The target is an FAD-dependent oxidoreductase from an unclassified Brevibacterium, and the sequence used may be just one domain of it. The site was an exposed strand edge flanked by helices and loops, and the binder was a 68-residue miniprotein. All structures and binding effects described here were predicted by computation, and none was measured.

Target sequence: SCNDISGVPLLPLRQVWGEVIRLRAPETLAPLLTRTIRGLINGRPVYIVPRPDGELVLGATSREDGRPGTNAGGVHQLLRDAERLVPAILDCEITDITTRARPGSPDDVPIIGRIDPGCVVSTGFFRHGILLAPLGAGLTADLVCGSETSWAPPGALAAVGPDRFGPQTIHQPAQTIHQPAGSFT

Starting binder: SPLDGYEIIQIFIEDDKGVLVYLEDENGELYFVHIDSLEDLSSVTPEDLSKLDDDEAEYLARIAAFYN

Folding the sequences together gives this model.
Amino acid sequence: SCNDISGVPLLPLRQVWGEVIRLRAPETLAPLLTRTIRGLINGRPVYIVPRPDGELVLGATSREDGRPGTNAGGVHQLLRDAERLVPAILDCEITDITTRARPGSPDDVPIIGRIDPGCVVSTGFFRHGILLAPLGAGLTADLVCGSETSWAPPGALAAVGPDRFGPQTIHQPAQTIHQPAGSFT
Amino acid sequence: SPLDGYEIIQIFIEDDKGVLVYLEDENGELYFVHIDSLEDLSSVTPEDLSKLDDDEAEYLARIAAFYN
Repeated sequence: SCNDISGVPLLPLRQVWGEVIRLRAPETLAPLLTRTIRGLINGRPVYIVPRPDGELVLGATSREDGRPGTNAGGVHQLLRDAERLVPAILDCEITDITTRARPGSPDDVPIIGRIDPGCVVSTGFFRHGILLAPLGAGLTADLVCGSETSWAPPGALAAVGPDRFGPQTIHQPAQTIHQPAGSFT
Repeated sequence: SPLDGYEIIQIFIEDDKGVLVYLEDENGELYFVHIDSLEDLSSVTPEDLSKLDDDEAEYLARIAAFYN
């Protein structure tokens, strides 16, 4: 929880860009939703969140292409996926589209743990949904059952620990990486 | 509505496998139903729901938490 604070050690995070679309239903159709809808459409996560002011928030895409601009294909995909959940969404006015980066760890497992006496981090959650996707549900259940003796460590904390990538490899080119620590398989 | 008292918490759509809907009742118990298309949900009754076991319920709860 000390990410982006001056003096915090560098973590091995990458930027995952994502589009979010803001919409407003015509007054004749409002409210389209009174509660959040979450889905996985052919493995793609999508959510639609109604705000108290009548705005709908539709998100999000995931891109690692290094391009911070809003991606037209991503916007198209979000709208198509949202239509599967709420067909009337296509009658809404788009009021804004934003694109922002989210942090991802090298193995897509969150980084959770103490990095110094005054700092605990909890980051790198970008791709946690892929590890738990329905196609892998059976394998994911087996992995969870491997932690069934205790949800908390001992092995689970090491697996998500910030030290799993090695202190000497975090700030250097990839020449010192022999095998990523903390791979869940 | 036949599913009054249930809240949809997650929807999975696989074009070649159909739609899997996860629901929670007022007591926090988790259920699922598998249907051909989401439009079919309007005709689902509580008798059509299957209850998740404790391991499946814990797994689903982790998925829901990670999407927030």

At the start, the binder's first strand lay alongside the target's, with I11 making backbone hydrogen bonds to target R38 and L40, and I13 to target L40 and N42. Binder D15 formed a salt bridge with target R84, binder L38 rested on target L85, and binder F66 and Y67 reached target H128, L40 and P45.

The first mutant combined F12->V, F66->M and Y67->F, and computed binding went up. V12 kept the contact with target L40, while M66 gave up packing on target H128 and only grazed L40, P45 and R127. The binder shifted, and F67 spread over target R38, G39, P45, V46 and Y47, a largely nonpolar surface that may suit a ring without a hydroxyl. Binder E7 and I9 also reached target R35, and I9 added backbone pairing with target R38. No single replacement could be credited, and all three were carried forward.

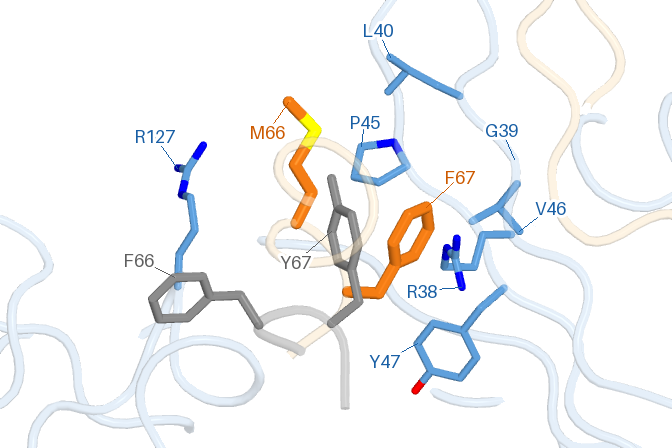
Y67->F and F66->M near target R38, P45, Y47 and R127, with old side chains gray, new ones orange and target residues blue. These views use one predicted model apiece and draw its polar contacts as dashes; some don't hold up in repeat predictions, and the text doesn't count them.

With I13->G and N68->Q, the next mutant ranked far lower and had no reliable predicted pose. I13 had paired with the target strand and packed against target I41 and R84, while N68 had touched target F125 and R127. Glycine removes the side chain and favors strands poorly, making it the likelier cause, though it was not tested alone.

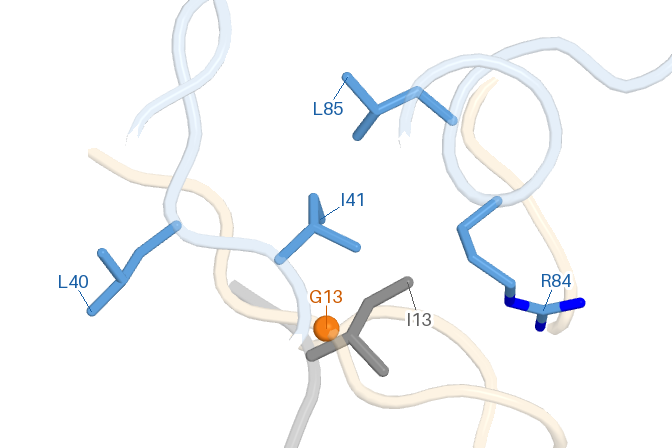
I13->G beside target L40, I41, R84 and L85.

Q10->L together with E14->D was computed to be favorable. Q10 had hydrogen-bonded to target R38 and packed against it, whereas L10 lay across both R38 and G39. Leucine plausibly suits the arginine's aliphatic stem and the flat surface left by a glycine. Position 14 only brushed target N42 before and after. The pose moved, costing binder I9 its pairing with target R38 and binder I9 and E24 their contacts with target R35, yet this became the best design so far.

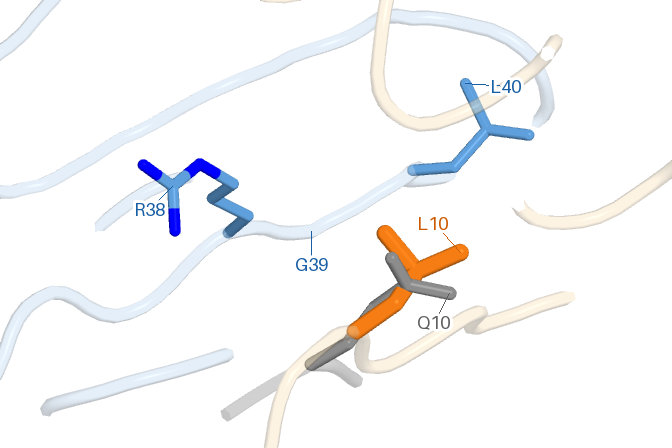
Q10->L beside target R38, G39 and L40.

Computed binding went down sharply for D15->S, L38->Y and I63->Y. S15 kept the hydrogen bonds to target N42 but lost the packing there and the salt bridge to target R84. Binder Y38 still lay on target L85, and in a shifted pose Y63 kept target L40 while adding packing and hydrogen bonds around H178 and Q179. The lost charge pair or the bulk of the tyrosines may have outweighed these additions, and the mutant was dropped.

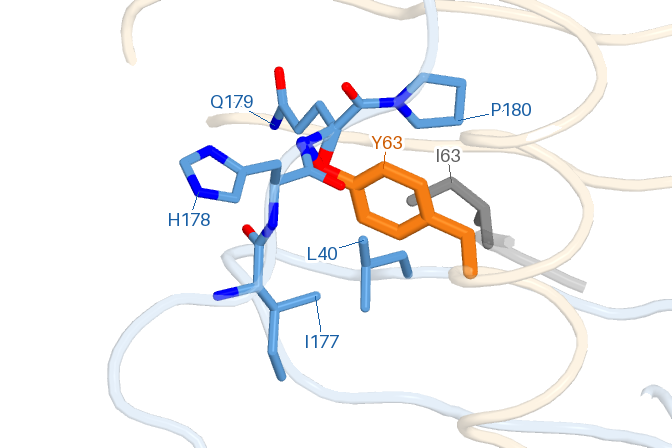
I63->Y among target L40, H178, Q179 and P180.

On its own, L38->Q ranked lower than the best design so far. The binder's leucine had packed on target L85, and the glutamine hydrogen-bonded to that residue's backbone instead. A polar amide was probably a poor partner for this greasy spot on the target helix.

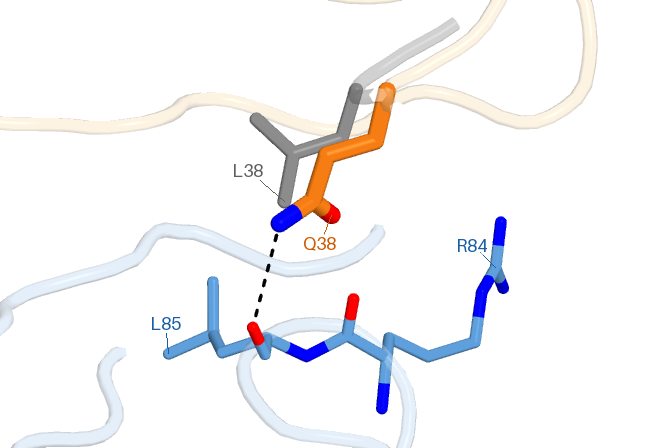
L38->Q next to target R84 and L85.

Pairing I13->V with F67->I left computed binding about level, so neither was kept. V13 preserved the backbone pairing and the contact with target I41, but no longer reached R84. I67 covered much the same target patch as the ring, trading G39 for L40 and adding a backbone hydrogen bond to R38, while the shift took binder M66 off target P45. Both positions appeared to tolerate a smaller, branched hydrophobic residue.

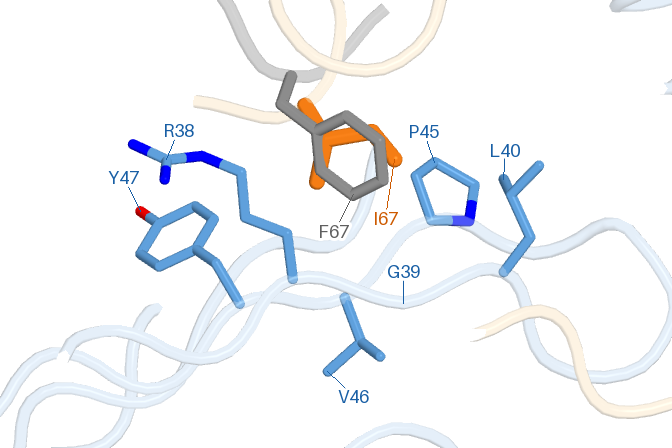
F67->I near target R38, L40, P45 and Y47, with the old binder laid onto the new pose.

I9->Q made no real difference to the ranking and was not adopted. Either side chain merely skimmed target R38, and binder E7 lost its packing on target R35 at no evident cost.

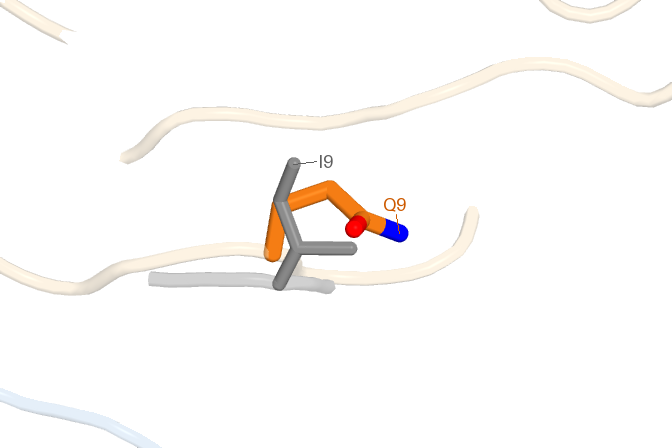
I9->Q, with no target residue close enough to be drawn.

The mutant with L38->P and N68->D was computed to be roughly neutral and was set aside. Binder P38 left target L85 and just touched R84. N68, which in the current pose made a backbone hydrogen bond to target R102, gave way to an aspartate that formed a salt bridge with R102 and packed on it and F126. That gain may have offset the loss, or losing the leucine may matter less when nothing polar takes its place.

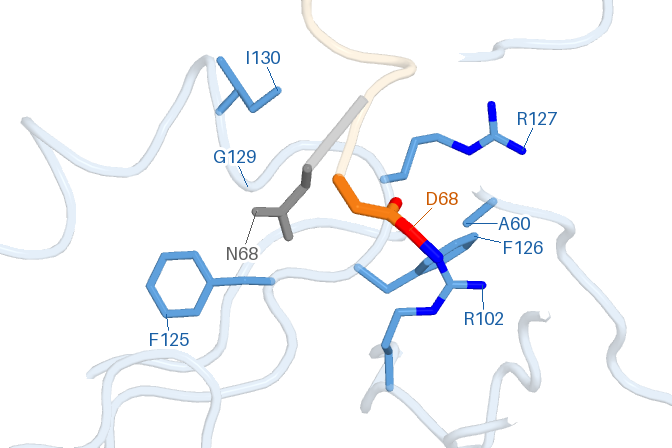
N68->D near target R102, F125, F126 and R127.

S43->N, A57->I and I63->E together ranked about the same, and the best design so far stood. Binder positions 43 and 57 had no lasting contact with the target in either form. E63 still packed on target L40, presumably through its methylenes, so isoleucine did not seem essential. Binder F67 also gained contact with target L40, while E7 came off target R35.

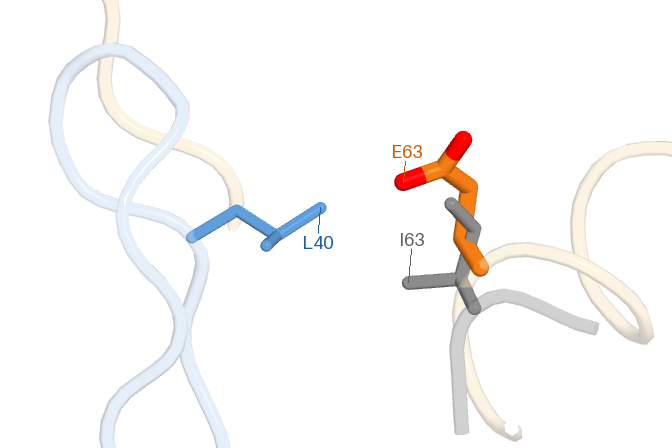
I63->E beside target L40.

L10->E with D14->S was computed to be strongly unfavorable. E10 formed a salt bridge with target R38 but no longer covered G39, and S14 stayed at the margin of target N42. As the pose shifted, binder I63 left target L40 and M66 left target P45. An exposed charge pair was perhaps poor compensation for this nonpolar packing, although the serine may have contributed too.

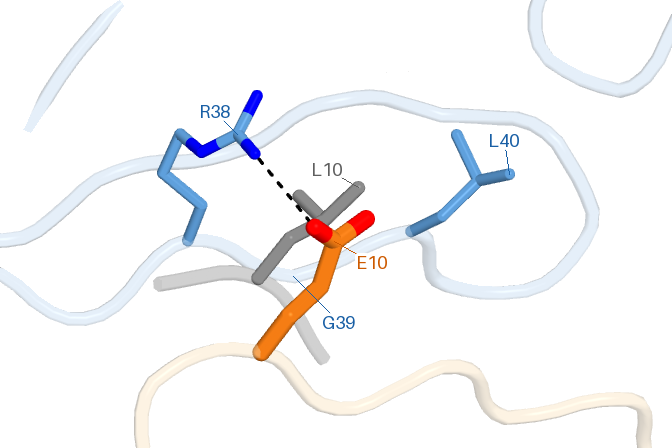
L10->E beside target R38, G39 and L40.

Computed binding hardly changed with N68->G, which was not retained. The binder's terminal residue exchanged its backbone hydrogen bond to target R102 for one to R127, and the accompanying shift broke the salt bridge and packing between binder E7 and target R35. Neither the asparagine side chain nor that outlying contact seemed to contribute much.

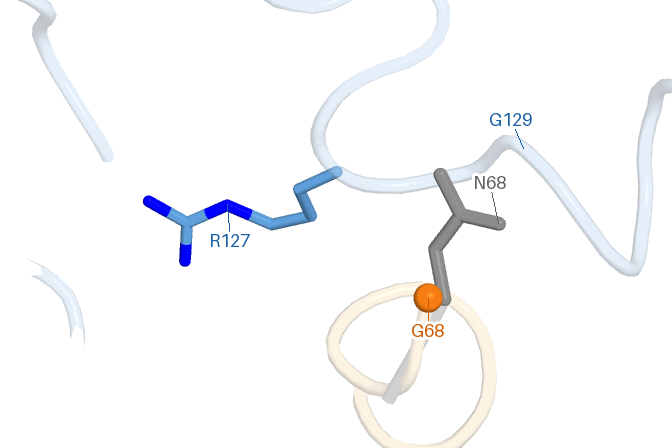
N68->G near target R127 and G129, with the old binder laid onto the new pose.

The single replacement A64->M ranked higher and was carried forward. The alanine, in the binder's second helix, had made no steady target contact, and the methionine only just reached target R38. The pose adjusted and binder E7 lost its packing on target R35. These contacts do not explain the gain, though the longer side chain may have helped seat the helix.

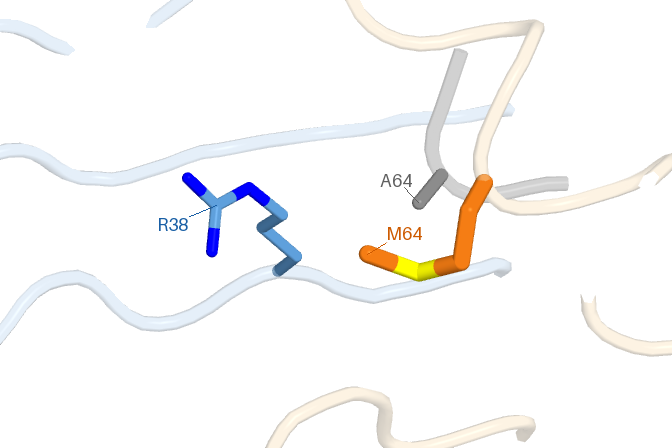
A64->M near target R38.

With D14->E, A61->P and M64->V, computed binding went down from this new level. E14 lightly touched target N42 and G43, P61 lost the alanine's slight contact with target L131, and V64 packed on target R38. Binder E7 returned to target R35, but I63 and M66 slipped off target L40 and P45. Proline and valine are both poor helix formers and may have disturbed the second helix, so that its packing suffered.

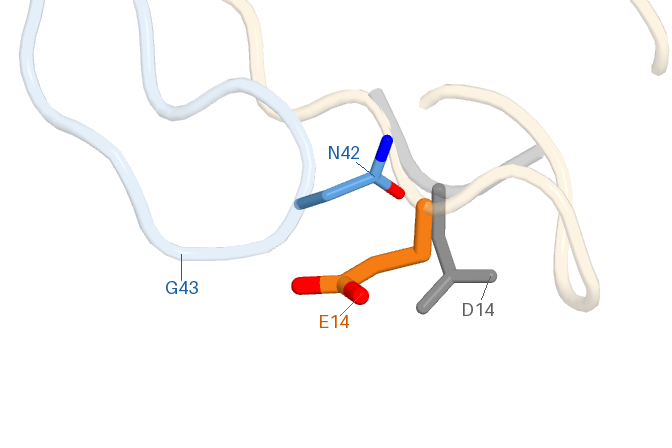
D14->E near target N42 and G43.

The combination of I9->M, I11->P and F67->N ranked far lower, and no trustworthy pose emerged. I9 had been marginal, but I11 had bonded to the backbone of target R38 and L40 and packed on L85, and F67 had covered the target patch around P45. Proline has no amide hydrogen for strand pairing and asparagine is small and polar, so either could have undone the interface.

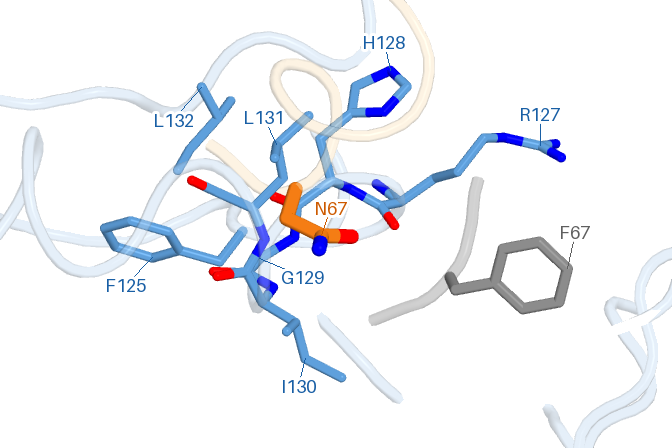
F67->N, with the mutant laid onto the earlier design's pose and target F125, R127, H128 and I130 among the residues drawn.

M66->F, restoring the starting residue, was computed to be about neutral and was not kept. The ring packed on target P45 and R127 just as methionine had, suggesting that the first mutant's gain owed more to its other replacements.

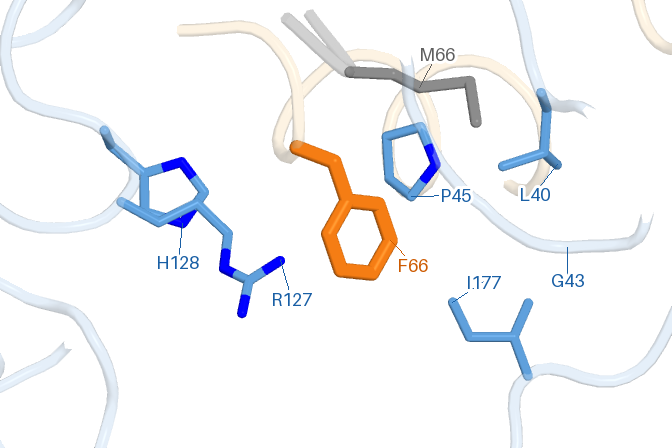
M66->F near target L40, P45, R127 and H128.

For M66->Q, the ranking stayed essentially where it was, and methionine remained. Glutamine made only glancing contact with target P45, R127 and H128, so close packing by this side chain seemed dispensable.

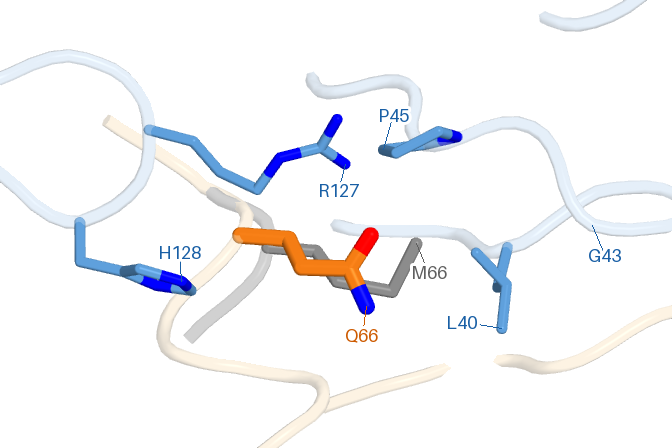
M66->Q near target L40, P45, R127 and H128.

Computed binding went down steeply with V12->P, S43->D and M66->F, and the mutant could not be placed with confidence. F66 had been tolerated alone, and binder S43 had no steady target contact. That pointed to P12, which replaced a valine packed on target L40 and probably distorted the strand between the pairing residues I11 and I13.

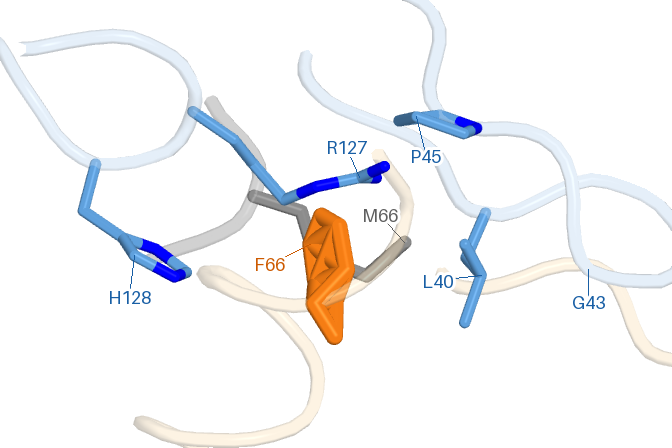
M66->F near target L40, P45 and R127, with the mutant laid onto the earlier design's pose.

The best design overall was the A64->M mutant, which also carried Q10->L, F12->V, E14->D, F66->M and Y67->F. It ranked far higher than the start, and its predicted interface was confident.

Final binder: SPLDGYEIILIVIDDDKGVLVYLEDENGELYFVHIDSLEDLSSVTPEDLSKLDDDEAEYLARIMAMFN

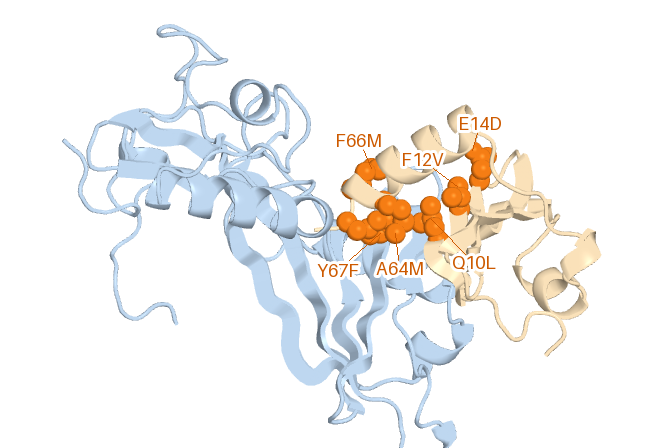
The whole final complex, with the target pale blue, the binder pale orange and side chains that differ from the start as orange spheres.

For this target, the predictions favor an intact binder strand whose positions 11 and 13 pair with the backbone of target R38, L40 and N42. Its side chains are best hydrophobic: leucine at 10 over target R38 and G39, isoleucine at 11 against L85, valine at 12 on L40, and isoleucine or valine at 13 against I41. Around this strand, they favor keeping binder D15 for target N42 and R84, binder L38 for target L85, and phenylalanine or isoleucine at 67 for the target's P45, V46 and Y47. Methionine is preferred to alanine at 64, while binder positions 9, 66 and 68 look permissive.

The predictions argue against glutamine at binder position 38. Less certainly, since these came only in combination, they also argue against proline or glycine in the pairing strand, proline in the second helix, glutamate at 10, loss of the charge at 15 and a small polar residue at 67.